The target is a carrier domain-containing protein from Pseudomonadota.

Target sequence: MEPKQLVDALIAIIGQIQTDSELECPPLTGATKPVGAVPEFDSKVWPVATTILATEINVPIPDDVNIFIDETTKAPRSIEEIAVFVCELQKKQGEKQAAA

Starting nanobody, numbered sequentially along its chain: EVQLVESGGGVVQPGGSLRLSCAASGFTYRINVMYWYRQAAGIERELIARISFVGITNYVDSVKGRFTISRDNSENTMYLQMNSLRAEDTGLYYCAALTYDVRAAEKSLYWGQGTLVTVSS

In silico complex, binder last:
Amino acid sequence: MEPKQLVDALIAIIGQIQTDSELECPPLTGATKPVGAVPEFDSKVWPVATTILATEINVPIPDDVNIFIDETTKAPRSIEEIAVFVCELQKKQGEKQAAA
Amino acid sequence: EVQLVESGGGVVQPGGSLRLSCAASGFTYRINVMYWYRQAAGIERELIARISFVGITNYVDSVKGRFTISRDNSENTMYLQMNSLRAEDTGLYYCAALTYDVRAAEKSLYWGQGTLVTVSS
């Protein structure tokens, strides 16, 4: 899956999470940082949002991985950065399956 | 109450086509992933195709190129177009949906009752 497709999926998923929760949602772009910019998008939501994304794109995301915050720098990721991060996870899984 | 109702099953000759529908109702939350499973006699129910809320599809190899899954989110309906049917496609076809309650951190899996497809000459 290409990062551009994943950006579009993330925008749709985050937007629908806000609608389903009866919360406001700002206009979303690849530059949006969900943590900080999206109302009530806090650490209680992140695990479920990650599960929804993983199921939506059929790509496993390990429980110990935080896609929304870079745990080394503590910086929130933009939607584009999340998409790149998830694509790198997908590539690593494909490499494991292909490795002898 | 969540309900999934399959339709479109029937008897067809090999090489024929059928279109299955799954009408969903009663979902509180609109994010869901929908699936088609099938079960032949004496065999465990097997996943054959899925379609995500955003429209991402996946198929098992045995149906790739012959079956096409699609959905209409405005009608809460999923479809399975089955072409080039073979005798081994005979079975009971089930619709399933996996839904999420983000506030409760819960997911739920719902099943339809199935629609019978028989491919015989």
């Amino acid at each position: 899956m290409e990062p551009k497709q994943l950006v579009d999926a993330l925008i749709a998923i985050i937007g629908q999470i806000q609608t389903d929760s009866e919360l406001e949602c700002p206009p979303l772009t690849g530059a949006t940082k969900p943590v900080g910019a999206v109302p009530e998008f806090d650490s209680k939501v992140w695990p479920v949002a990650t599960t929804i994304l993983a199921t939506e794109i059929n790509v496993p995301i390990p429980d110990d991985v935080n896609i929304f915050i870079d745990e080394t720098t503590k910086a929130p990721r933009s939607i584009e950065e999340i998409a790149v991060f998830v694509c790198e996870l997908q590539k690593k899984q494909g490499e494991k399956q292909a490795a002898a | 109450e969540v309900q999934l109702v399959e339709s479109g099953g029937g008897v067809v000759q090999p090489g024929g086509s059928l279109r299955l529908s799954c009408a969903a109702s009663g979902f509180t939350y609109r994010i869901n992933v929908m699936y088609w499973y099938r079960q032949a006699a004496g065999i465990e129910r097997e996943l054959i195709a899925r379609i995500s809320f955003v429209g991402i599809t996946n198929y098992v190899d045995s149906v790739k190129g012959r079956f096409t899954i699609s959905r209409d989110n405005s009608e809460n309906t999923m479809y399975l177009q089955m072409n080039s049917l073979r005798a081994e496609d005979t079975g009971l076809y089930y619709c399933a949906a996996l839904t999420y309650d983000v506030r409760a951190a819960e997911k739920s899996l719902y099943w339809g009752q199935g629609t019978l497809v028989t491919v015989s000459s």

All structures and effects on binding below are computed predictions, plausible perhaps, but never measured.

## Candidate 1: Y35L and S52Y

The binder's Y35, in CDR1, grazes target T55, while S52 in CDR2 rests against target E56 and hydrogen-bonds to its side chain and backbone. Is Y35L with S52Y favourable for binding?

Prediction: No, strongly unfavourable. No reliable pose emerges, perhaps because tyrosine cannot fit where the small serine sits. The starting design remains the current lead, on which candidates are built until one beats it.

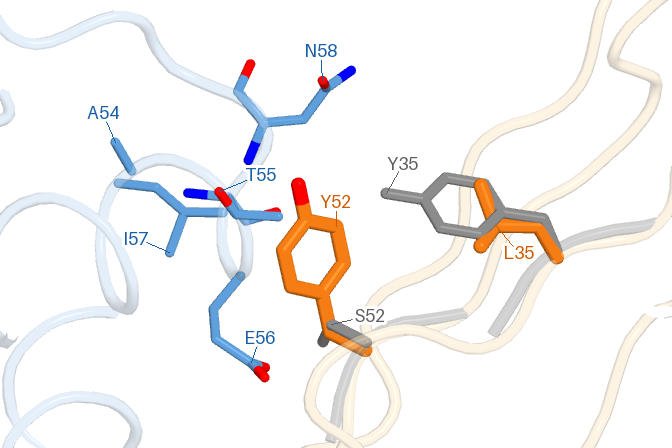
S52Y and Y35L laid onto the earlier pose near target T55 and E56, with old side chains gray, new ones orange and target residues blue. These views use one predicted model apiece and draw its polar contacts as dashes; a bond that most other predictions lack is treated as absent in the text.

## Candidate 2: I31W and S52H

I31 in CDR1 nestles against target Q16, I17 and I52, and its backbone hydrogen-bonds to target D20. S52 holds target E56. Do I31W and S52H compromise recognition?

Prediction: Yes, severely. The binder cannot be placed with confidence. Both substitutions add bulk at close contacts, so either could be responsible.

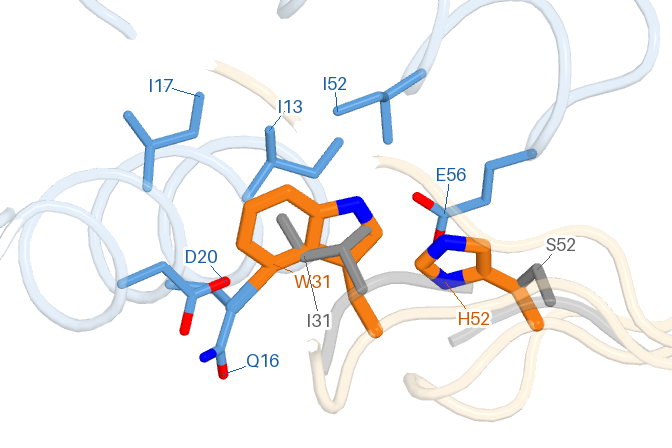
I31W and S52H among target Q16, I17, D20, I52 and E56.

## Candidate 3: Y29I

Y29 in CDR1 lies against target D20. Can Y29I be regarded as beneficial for engagement?

Prediction: No, it is highly detrimental. I29 finds no steady contact, binder R30 and I31 lose their backbone hydrogen bonds to target D20, and I31 leaves target I17, although binder F53 gains target A12. A branched side chain may support this loop less well than a flat ring.

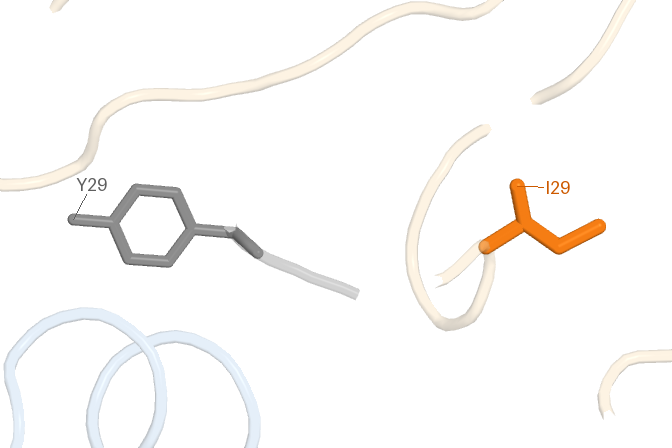
Y29I, with the old binder laid onto the new pose.

## Candidate 4: V54Y

V54 in CDR2 touches target A9, and its backbone hydrogen-bonds to target E56. Is V54Y better, worse or a tie?

Prediction: Worse. Y54 trades both contacts for target D8. Binder N32 gains hydrogen bonds to target Q16 and E56, and binder V102 reaches target D20. However, binder R30 loses its bond to D20, and I31 leaves target Q16 and I17. The larger ring probably nudges the binder out of position.

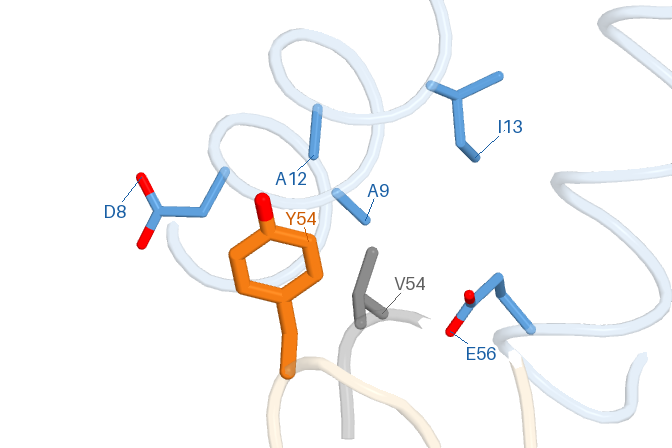
V54Y beside target D8, A9 and E56.

## Candidate 5: Y100F

Y100 in CDR3 leans on target I52 and T55 and hydrogen-bonds to the latter. Does the Y100F variant hold the target more tightly?

Prediction: Seemingly yes. F100 keeps both packing contacts without the hydrogen bond. The ring appears to be what matters, and the hydroxyl may not repay the cost of leaving water. Y100F joins the current lead.

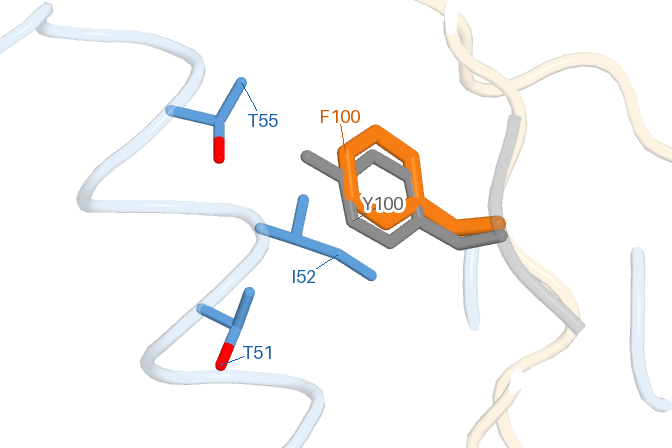
Y100F against target T51, I52 and T55.

## Candidate 6: L98I and K107Q

In CDR3, L98 brushes target T55 and K107 has no lasting contact. Is L98I with K107Q a favourable change?

Prediction: Neutral. I98 loses its light contact and Q107 only skims target T51, so both positions look peripheral. Neither substitution is kept.

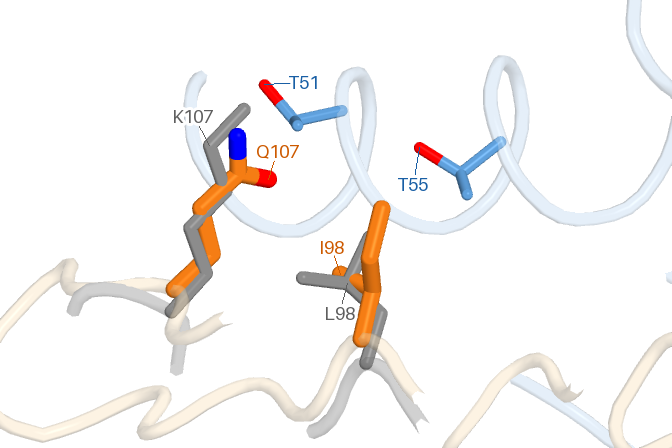
K107Q and L98I near target T51 and T55.

## Candidate 7: Y35H and S52R

Binder Y35 lightly touches target T55, and S52 packs and hydrogen-bonds with target E56. Do Y35H and S52R compromise recognition?

Prediction: Yes, badly. No convincing complex forms. Arginine could in principle pair with glutamate, but it may be too long for this spot. The pair leaves each substitution's share unclear.

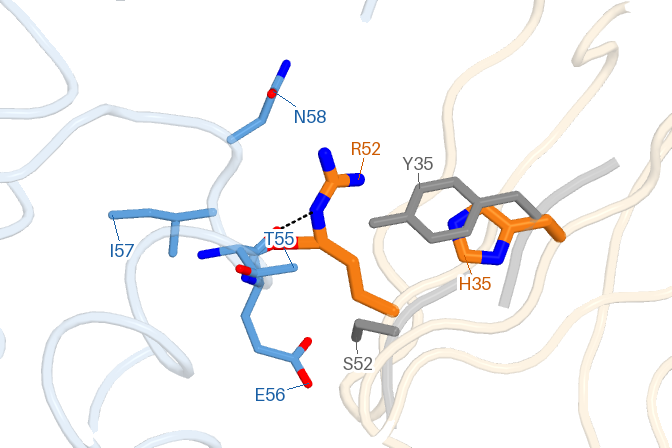
S52R and Y35H beside target T55, E56, I57 and N58.

## Candidate 8: S52R

Here binder Y35 stays, and only S52, the partner of target E56, changes. Is S52R alone beneficial?

Prediction: No, it is very detrimental. This substitution is enough to leave the binder without a dependable pose. Fit seems to count for more here than complementary charge.

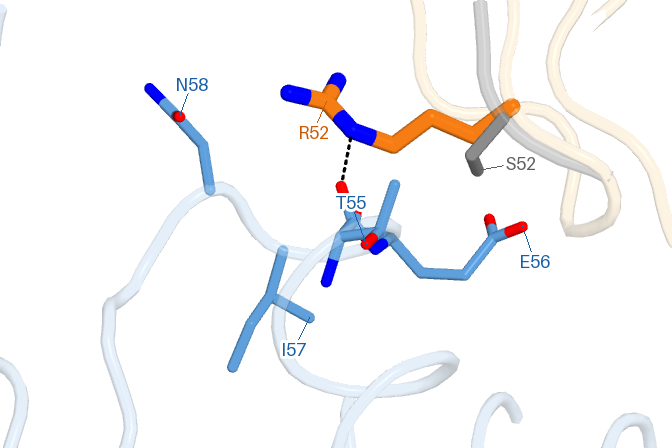
S52R with target T55, E56, I57 and N58.

## Candidate 9: V102I

V102 in CDR3 sits on the hydrophobic target residues I17 and V48. Does V102I come out better, worse or tied?

Prediction: Tied. I102 keeps target I17 but loses V48, so the extra carbon apparently buys nothing. The current lead retains valine.

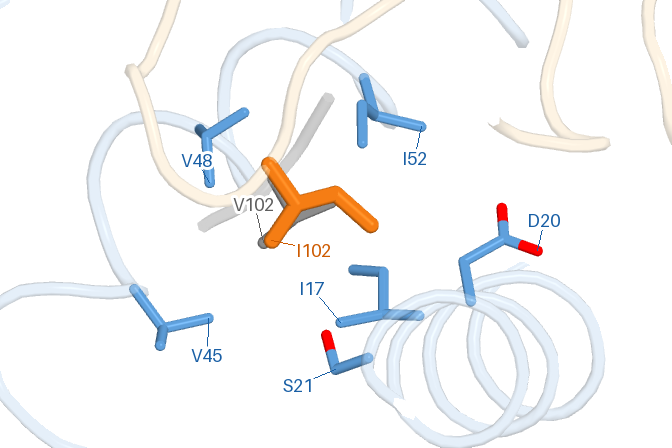
V102I near target I17, V45, V48 and I52.

## Candidate 10: V102I and E106R

Binder V102 contacts target I17 and V48, whereas E106, also in CDR3, has no steady partner. Do V102I and E106R tighten the hold?

Prediction: Seemingly not; the grip stays similar. I102 touches target I17 and I52, plausibly an even hydrophobic trade, and R106 makes no stable contact. Neither is adopted.

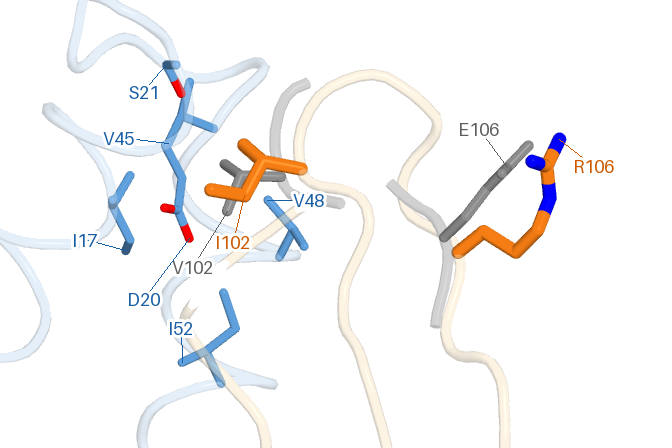
V102I and E106R, with target I17, V48 and I52.

## Candidate 11: E106R

E106R alone reverses the charge of a binder residue that does not steadily engage the target. Is that favourable?

Prediction: Neither favourable nor harmful. Binder V54 picks up target I13, but R106 remains unengaged, which probably explains why its charge matters little. The current lead stands.

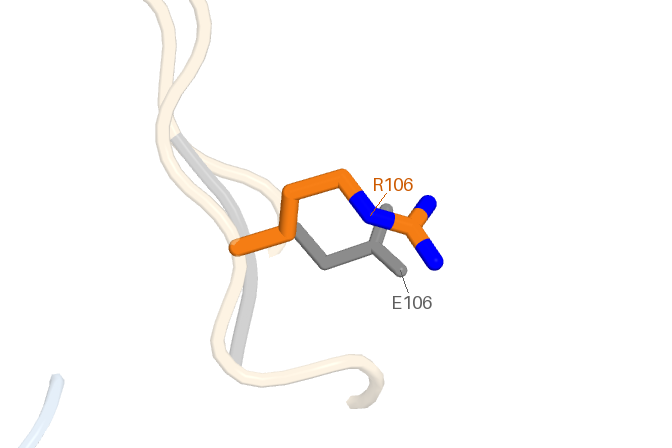
E106R on the binder.

## Candidate 12: Y29F and V102I

Binder Y29 rests on target D20, and V102 on target I17 and V48. Do Y29F and V102I compromise recognition?

Prediction: No, recognition is about the same, and the current lead is unchanged. F29 grazes target Q16, while I102 meets target Q16, I17 and I52. Binder I31 moves from target I17 to A12 and I13, gaining a backbone hydrogen bond to Q16.

Both backbone bonds to target D20 disappear, as with Y29I, so their loss alone does not explain that earlier result. The retained ring or the new contacts may compensate here.

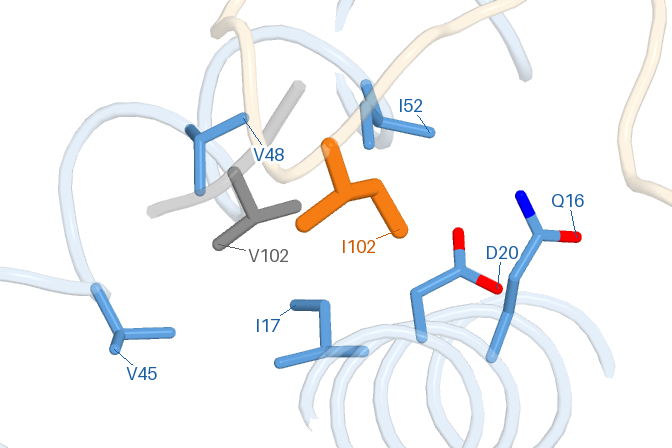
V102I among target Q16, I17, V48 and I52.

## Candidate 13: I31H and S52H

Binder I31 contacts target Q16, I17, D20 and I52, while S52 bonds to target E56. Is I31H with S52H better, worse or a tie?

Prediction: Far worse. No trustworthy pose is found. Histidine may be too polar at position 31, too large at 52, or both.

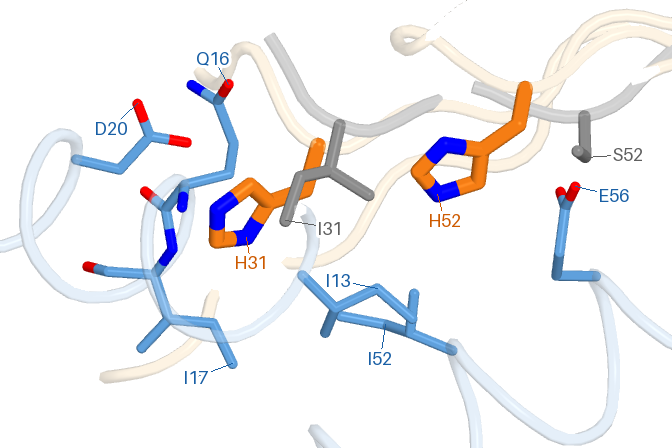
I31H and S52H near target Q16, I17, D20, I52 and E56.

## Candidate 14: L98I

Binder L98 only just reaches target T55. Does L98I alone give a tighter hold?

Prediction: Seemingly not; the grip is much the same. Isoleucine drops that faint contact, which presumably contributes little. Leucine stays.

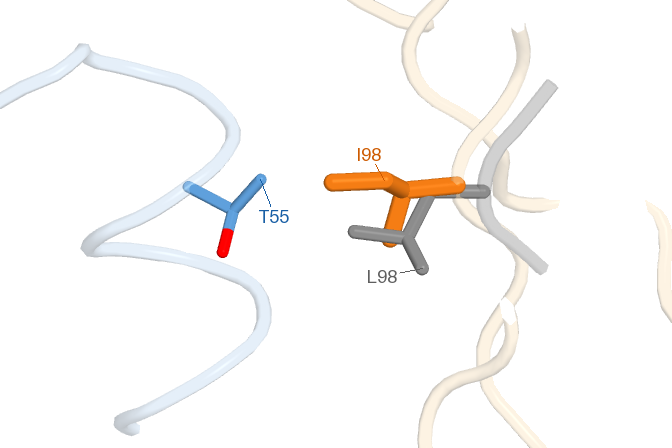
L98I beside target T55.

## Candidate 15: V33Y and I56N

V33 in CDR1 touches target T55, and I56 in CDR2 lies against target M1 and I57. Is V33Y with I56N favourable for binding?

Prediction: Yes, favourable. Y33 packs against target T55 and E56, and both Y33 and N56 hydrogen-bond to E56. Position 56 gives up its old contacts, binder S52 keeps its bond to E56 but loses the packing, and binder F100 shifts from target T55 to T51.

Surrounding the glutamate with hydrogen-bond donors probably helps, though neither substitution can be credited alone. Both enter the current lead.

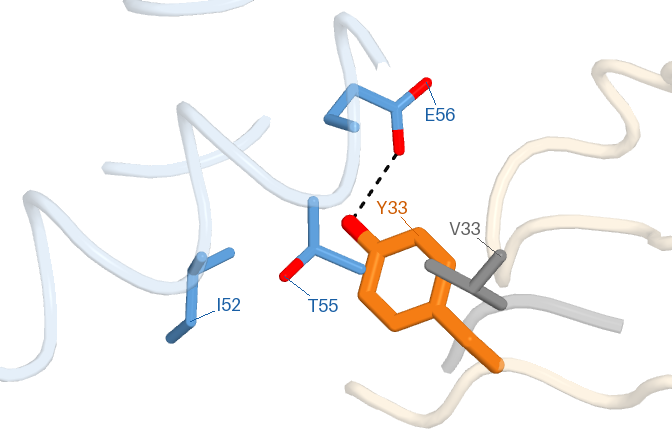
V33Y with target I52, T55 and E56.

## Candidate 16: V102I

In the updated lead, binder V102 touches target I17, V45 and V48. Does V102I compromise recognition in this setting?

Prediction: Yes, recognition suffers. I102 keeps target I17 and V48 but loses V45, and neighbouring binder R103 loses its hydrogen bond to the backbone of target E40. The loop may now sit too snugly for an extra carbon that was tolerated before.

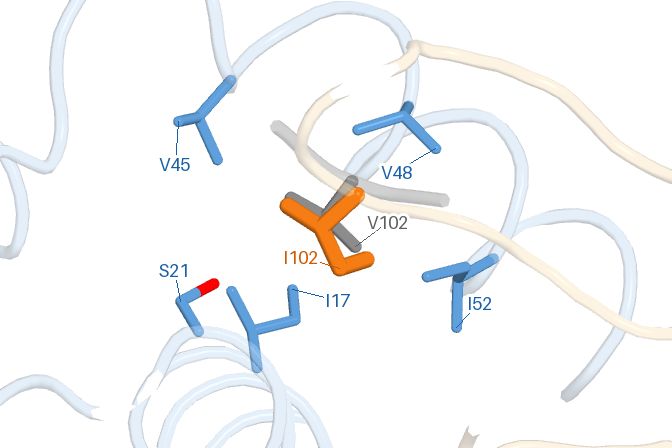
V102I beside target I17, V45 and V48.

## Candidate 17: Y29H and R103Y

Binder Y29 leans on target D20. R103 in CDR3 packs and hydrogen-bonds with target S21 and also bonds to the backbone of target E40. Are Y29H and R103Y beneficial together?

Prediction: No, they are strongly detrimental. The binder has no credible placement. Tyrosine probably cannot reproduce arginine's flexible reach and multiple hydrogen bonds, though H29 could also contribute.

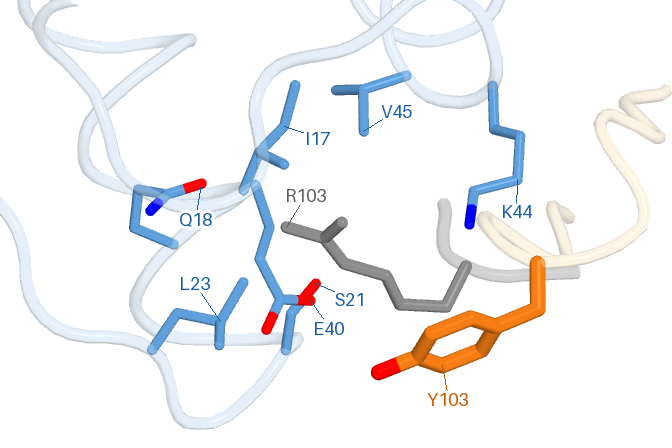
R103Y near target S21, E40 and V45.

## Candidate 18: V102I and S108G

Binder V102 sits against target I17, V45 and V48, while S108 in CDR3 has no persistent contact. Is V102I with S108G beneficial for engagement?

Prediction: No, it is highly detrimental. As with V102I alone, I102 misses target V45 and binder R103 loses target E40. G108 has no steady partner either, so contacts do not explain the larger drop. Glycine may make the loop too flexible.

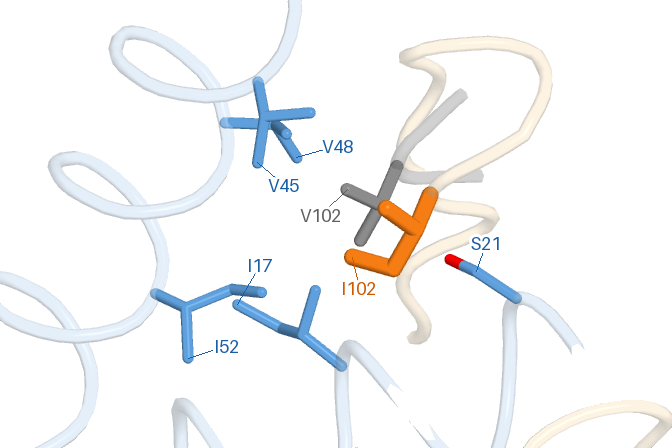
V102I with target I17, S21, V45 and V48.

## What this target wants

The best design is candidate 15, which carries V33Y, I56N and Y100F and is predicted to bind far better than the start.

Final sequence: EVQLVESGGGVVQPGGSLRLSCAASGFTYRINYMYWYRQAAGIERELIARISFVGNTNYVDSVKGRFTISRDNSENTMYLQMNSLRAEDTGLYYCAALTFDVRAAEKSLYWGQGTLVTVSS

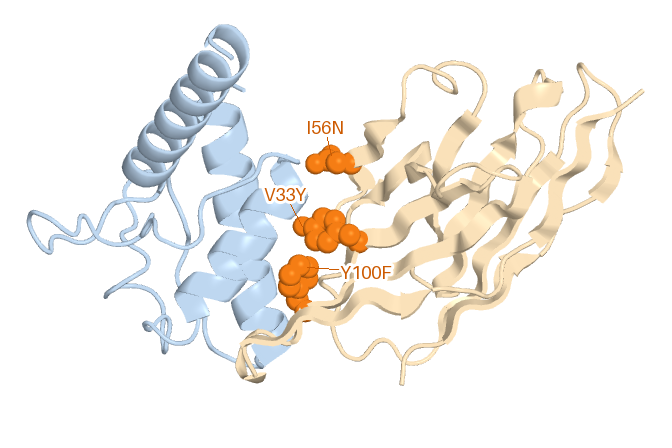
The final complex, with the target pale blue, the binder pale orange and side chains that differ from the start as orange spheres.

The predictions favour hydrophobic side chains of the right size against the target's helices. Binder I31 covers target Q16, I17 and I52, binder F100 covers target T51 and I52, and binder V102 meets target I17, V45 and V48. Phenylalanine is preferred to tyrosine at 100, and isoleucine never improves on valine at 102.

Around that patch, they favour well-placed polar groups. Binder Y33, S52 and N56 hydrogen-bond to target E56, and the backbone of binder R30 and I31 bonds to target D20. Binder R50 reaches the backbone of target T55, while binder R103 links target S21 and E40. Position 29 appears to suit tyrosine or phenylalanine.

They disfavour bulk in CDR2: every candidate that enlarges S52 loses a reliable pose, although only arginine is tested alone, and tyrosine at 54 also does worse. Isoleucine at 29 is best avoided, as probably is glycine at 108, while the substitutions tried at 98, 106 and 107 make little predicted difference.